Mutating a minibinder against the Tolypocladium SSCRP protein

Target, the SSCRP protein from Tolypocladium: MKYSALSIGLFAGALGAPPSEVFMRDDVQTAHLTFHTDSCPETYALAVKADGSTVETAHDGLDIFLIDAPDYLAYSMCKFQTPGEVTLSTKLASDNVTTQIVLSPPQPVLSVRCEGKCLGTYVACYTSSGMLVGPCCNGFCAADLCRPWNTGR

Starting minibinder: MSKKEILAEALKELLKDPEAKKLLKEFMASDDYPNIMIKPPDKNALGADIKPFIDEDGKPFVAIALSRGDKIEILGMPKEEFNEVLKEVLKEQ

All structures and binding effects described here are predicted by computation, and none has been measured.

Round 1. F53->N, in the binder's second strand, is predicted to impair binding severely. In the starting design, our first reference, F53 lies against target T90, K91, L92 and W149. With asparagine, no reliable binding pose emerges, probably because a small polar amide cannot replace the ring's broad nonpolar surface. The reference stays.

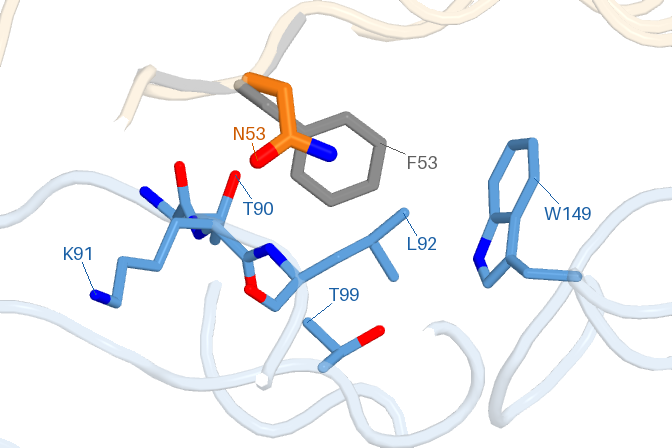
F53->N overlaid on the earlier pose near target T90, K91, L92 and W149, with the old side chain gray, the new one orange and target residues blue. These views use one predicted model apiece and draw its polar contacts as dashes; the discussion ignores those that don't recur across predictions.

Round 2. M37->Y and K39->R in the first strand, with F53->M and I54->F in the second, give a much poorer predicted binder. In the reference, M37 touches target L132 and C141, K39 touches target Y126 and G130, and I54 rests on target S89 and V102. The variant cannot be placed with confidence and is dropped. Losing the F53 ring is a plausible cause, but four simultaneous changes cannot be separated.

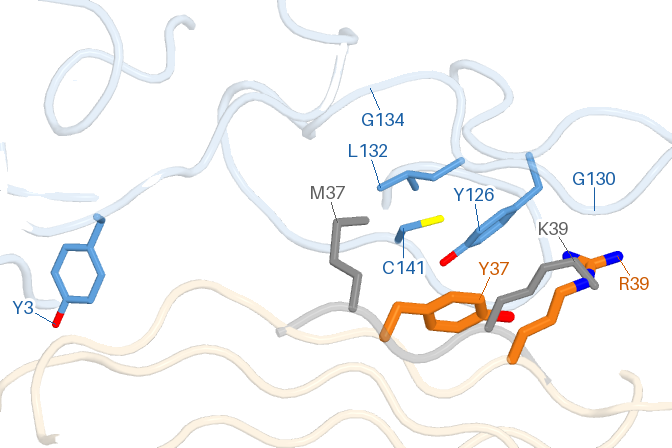
M37->Y and K39->R near target Y126, G130, L132 and C141.

Round 3. With Y33->D in a loop and K39->Y in the first strand, predicted binding is greatly improved. Y33 had no stable contact, and D33 only grazes target Y75. Y39 keeps the lysine's contact with target Y126 and adds L132 and C141, a largely nonpolar patch that may suit a ring better than a charge. The pose also moves: binder K43 gains a salt bridge to target D144 and binder A65 reaches target W149, while binder M37 leaves target L132 and binder K51 leaves target F140. Neither mutation can take sole credit, and both enter the new reference.

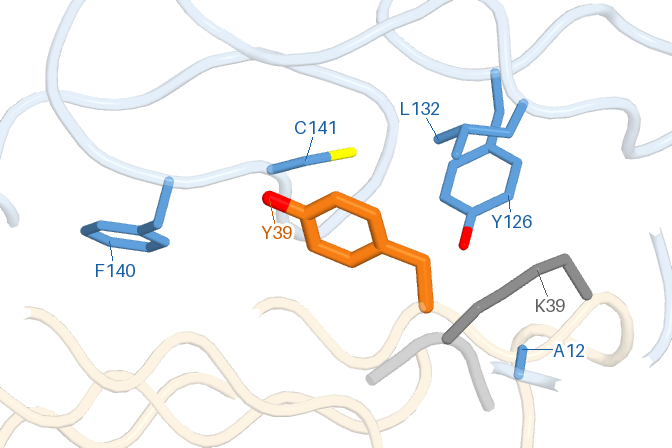
K39->Y near target Y126, L132 and C141, with the old binder overlaid on the new pose.

Round 4. The modelled interaction gets weaker with M37->E in the first strand. The methionine now rests on target P135, whereas glutamate merely brushes target L132. The binder shifts, and its D49 loses a hydrogen bond to the backbone of target C141. A carboxylate is probably a poor match for these nonpolar neighbours, and M37 is retained.

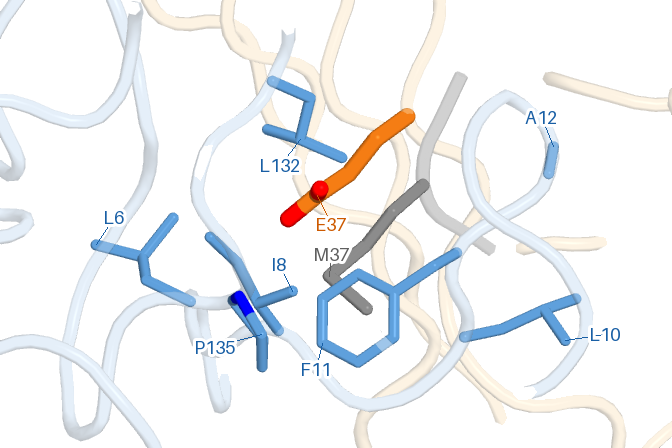
M37->E near target L6, I8, L132 and P135.

Round 5. D49->N, in the second strand, is predicted to improve binding. Both residues lie against target F140 and hydrogen-bond to the backbone of target C141. The pose shifts, costing the salt bridge from binder K43 to target D144 and the packing of binder S67 on target A142. The contacts do not explain the gain, though a neutral amide may be easier than a charge to shield from water beside F140. N49 joins the reference.

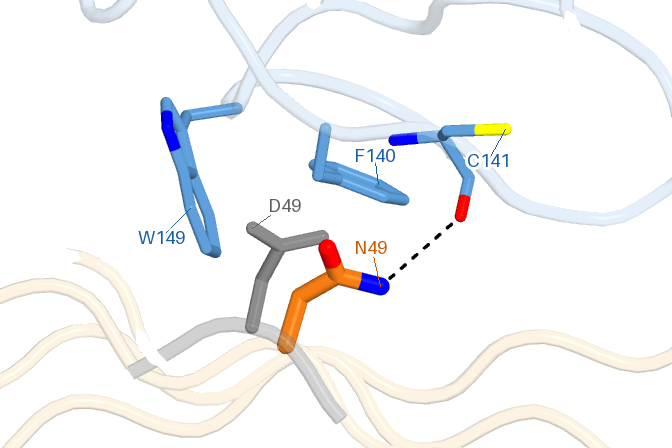
D49->N beside target F140, C141 and W149.

Round 6. N35->L, in the first strand, leaves predicted binding essentially unchanged. N35 had no lasting contact, while L35 forms a backbone hydrogen bond with target I8. Binder P40 reaches target Y3, binder I72 reaches target A143, and binder I74 trades target W149 for N150. Extra contacts do not always add up to a benefit, and the reference stands.

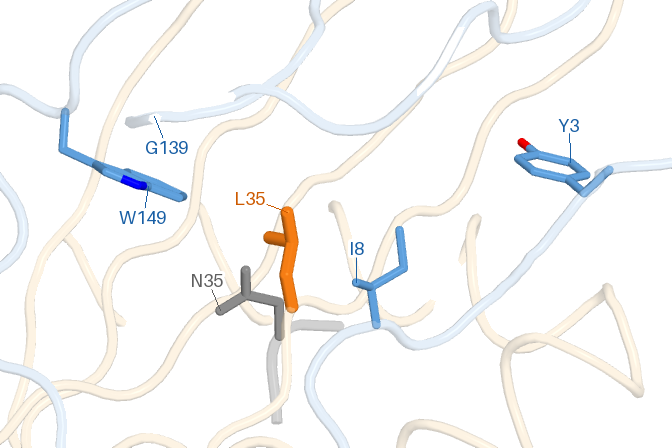
N35->L with target Y3, I8, G139 and W149.

Round 7. Combining L23->P in the second helix, P52->Y and F53->N in the second strand, and E56->R in the following loop sharply reduces predicted binding. No dependable pose remains. In the reference, L23 touches target A5, the P52 backbone hydrogen-bonds to target T90, and E56 forms a salt bridge with target K91. Proline can disrupt a helix and arginine would repel K91, but round 1 suggests that F53->N could be enough on its own. None is kept.

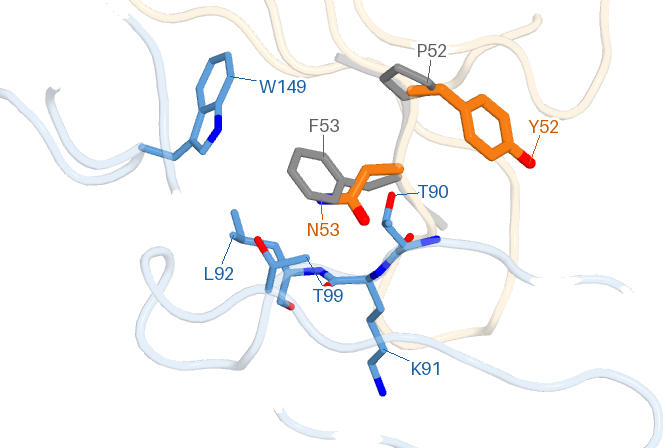
F53->N and P52->Y overlaid on the earlier pose near target T90, K91, L92 and W149.

Round 8. A63->P and S67->T in the third strand, D70->Y in a loop and I72->V in the fourth strand make a far poorer predicted binder. The reference sets A63 against target W149 and I72 against target F140 and R147, while S67 and D70 only skim target A142 and A143, respectively. The variant has no trustworthy pose and is set aside. Proline may disturb the binder's sheet, and valine offers less packing surface, but neither effect is isolated.

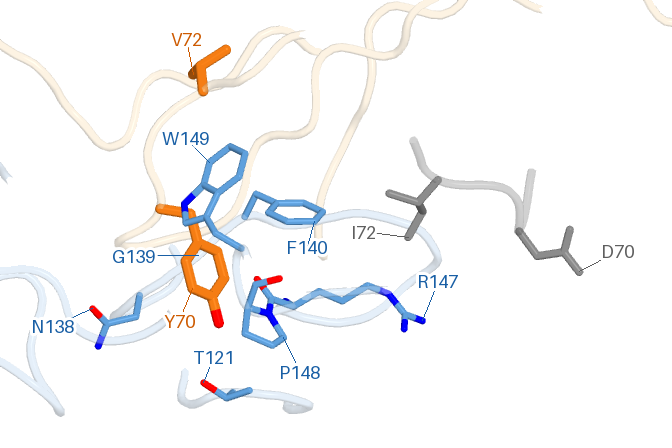
I72->V and D70->Y overlaid on the earlier pose near target F140, R147 and W149.

Round 9. N35->L returns with the loop mutations P41->M and N44->D and the third-strand mutation A63->L, and the modelled interaction gets stronger. L35 again bonds to the backbone of target I8. Where P41 had no stable contact, M41 lies against target K2 and hydrogen-bonds to its backbone, perhaps helped by the backbone NH that proline lacks. L63 meets target W149 as alanine did, with a larger nonpolar side chain, and position 44 still has no lasting contact. Binder E13, D33 and M37 gain contacts with target Y3, S89 and L6, respectively. Since N35->L alone made little difference, the gain seems to need at least one of the others. All four enter the reference.

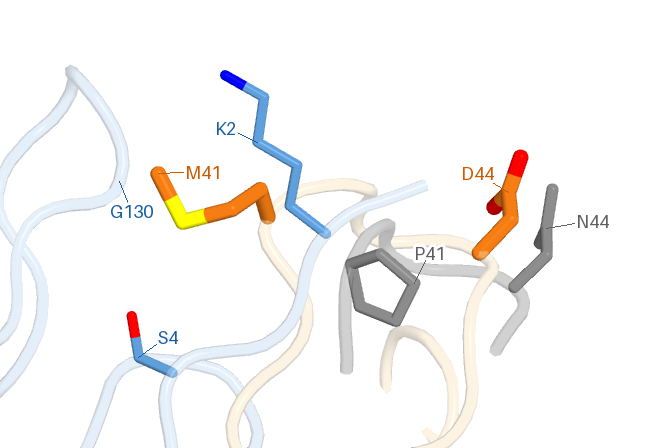
P41->M and N44->D with target K2, S4 and G130.

Round 10. Predicted binding is reduced by K51->E and I54->V, both in the second strand. Position 51 stays against target W149, but its hydrogen bond moves from target T90 to W149. V54 keeps its backbone bond to target T90 and its contact with S89, yet no longer reaches K91 or V102, so isoleucine's extra carbon may matter. Binder L63 gains target L92, while binder E13 loses target Y3 and binder D33 loses target Y75 and S89. The pair is not carried forward.

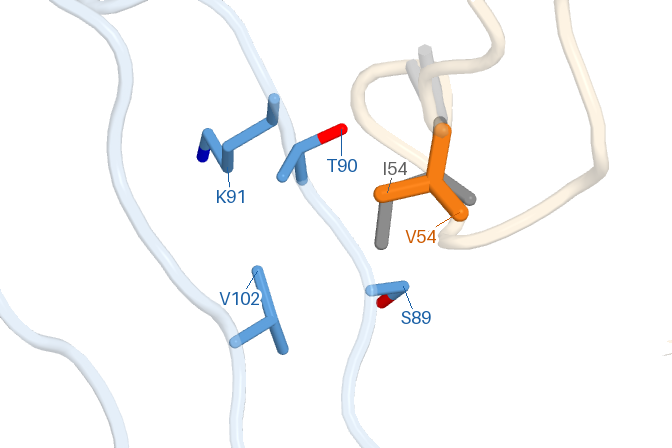
I54->V beside target S89, T90, K91 and V102.

Round 11. The loop mutations M41->E and K43->E, with P52->L in the second strand and I74->V in the fourth, are predicted to impair binding. E41 still touches target K2 but loses the backbone bond, so removing proline does not guarantee it. Position 43 has no lasting contact either way, and L52 preserves the backbone bond to target T90. V74 retains target F140 but gives up W149 and T151. Binder A65 also leaves target W149, and binder D33 leaves target S89. Thinner packing around W149 may contribute to the decline, and the reference holds.

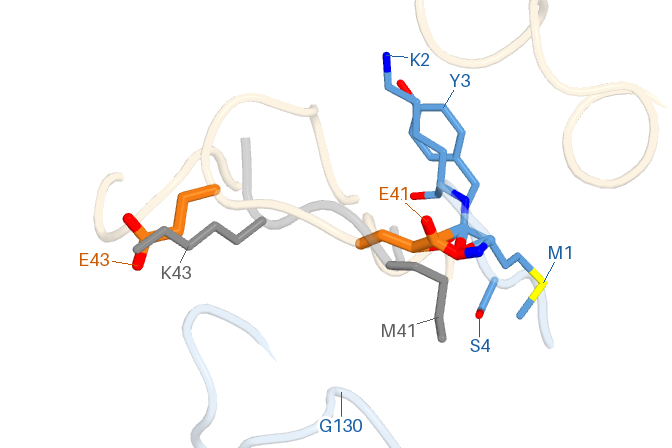
M41->E and K43->E with target M1, K2, Y3 and S4.

Round 12. F53->W, in the second strand, yields a much poorer predicted binder. The phenylalanine's contacts with target T90, K91, L92 and W149 give way to an uncertain pose. Tryptophan is aromatic too, but probably too bulky here. Read with round 1, this suggests that the site selects for shape as well as nonpolar character. F53 stays.

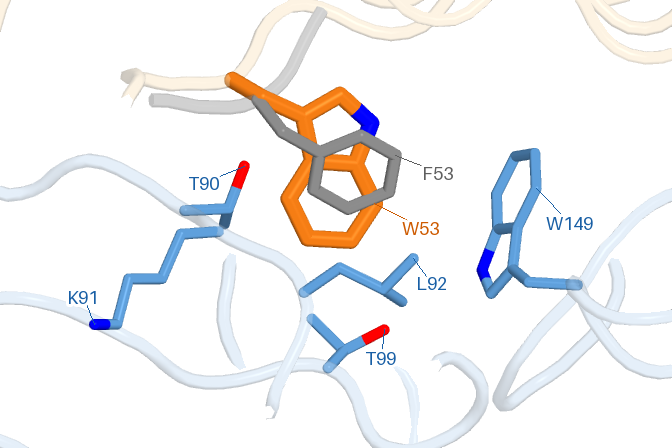
F53->W near target T90, K91, L92 and W149.

Round 13. With E19->D in the second helix and L63->Q in the third strand, the modelled interaction gets much weaker. E19 only grazed target A5, and D19 has no stable contact. Where L63 packed against target W149, Q63 just brushes W149, T151 and G152. The pose shifts: binder L35 reaches target W149, but binder A65, I72 and D33 lose target W149, F140 and S89, respectively. A polar amide beside the tryptophan is the likelier cause, though it is not tested alone. Both mutations are dropped.

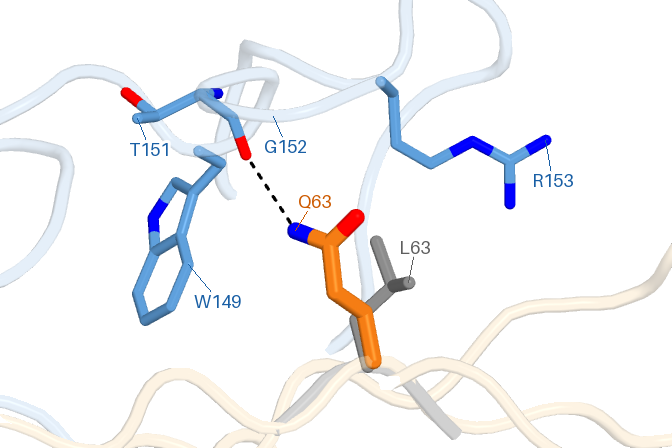
L63->Q near target W149, T151 and G152, with the old binder overlaid on the new pose.

Round 14. After L14->I in the first helix, predicted binding is about the same. Leucine touches target Y3 and isoleucine makes no lasting contact, which suggests that this interaction contributes little. The reference keeps L14.

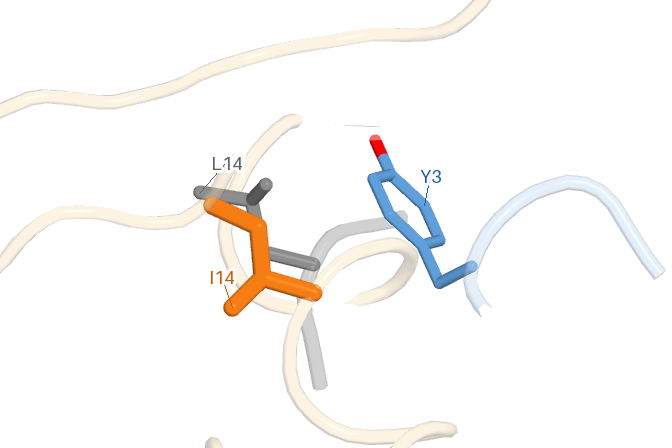
L14->I beside target Y3.

Round 15. I36->F and I38->Y in the first strand, I54->Y in the second and A65->L in the third are predicted to impair binding greatly. In the reference, I36 touches target S7, I38 touches target Y3, I54 lies against target S89, K91 and V102, and A65 meets target F140 and W149. The variant has no reliable pose and is not kept. Every replacement is larger, so crowding is plausible, although no single position can be blamed.

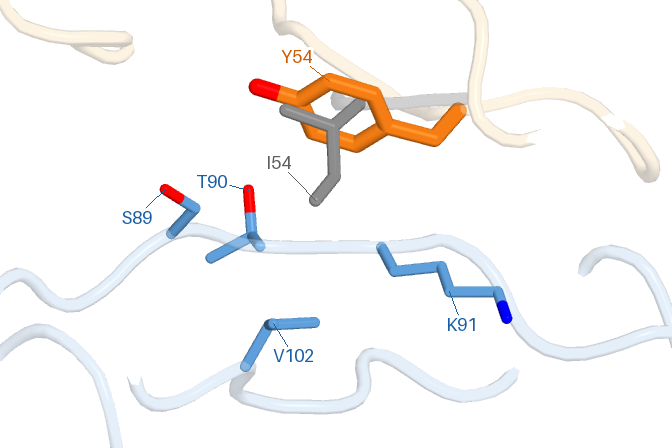
I54->Y overlaid on the earlier pose near target S89, T90, K91 and V102.

The best design is the reference from round 9, carrying Y33->D, N35->L, K39->Y, P41->M, N44->D, D49->N and A63->L. It is a far better predicted binder than the start, with a confidently modelled interface.

Final sequence: MSKKEILAEALKELLKDPEAKKLLKEFMASDDDPLIMIYPMDKDALGANIKPFIDEDGKPFVLIALSRGDKIEILGMPKEEFNEVLKEVLKEQ

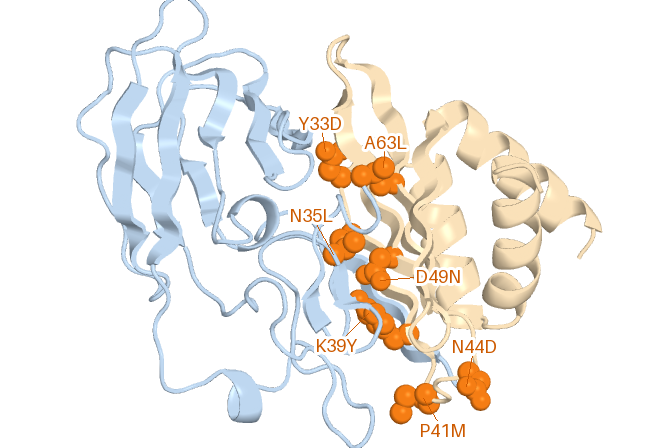
The final complex, with the target pale blue, the binder pale orange and side chains that differ from the start as orange spheres.

The predictions favor a binder that pairs backbones with this target in two places: binder L35, M37, Y39 and M41 with target I8, L6, S4 and K2, and binder P52 and I54 with target T90. Among binder side chains, the clearest preferences come from single mutations: phenylalanine at 53 against target L92 and W149, methionine over glutamate at 37, and asparagine over aspartate at 49 beside target F140.

Less directly, the predictions favor binder Y39 against target Y126 and L132, binder I54 against target V102, and binder E56 opposite target K91. They also favor nonpolar cover for target F140 and W149 from binder L63, A65, I72 and I74. They argue against shrinking or enlarging binder F53 and, more tentatively, against glutamine at 63, trimming the interface isoleucines to valine, adding proline to helices or strands, and enlarging several packed side chains at once.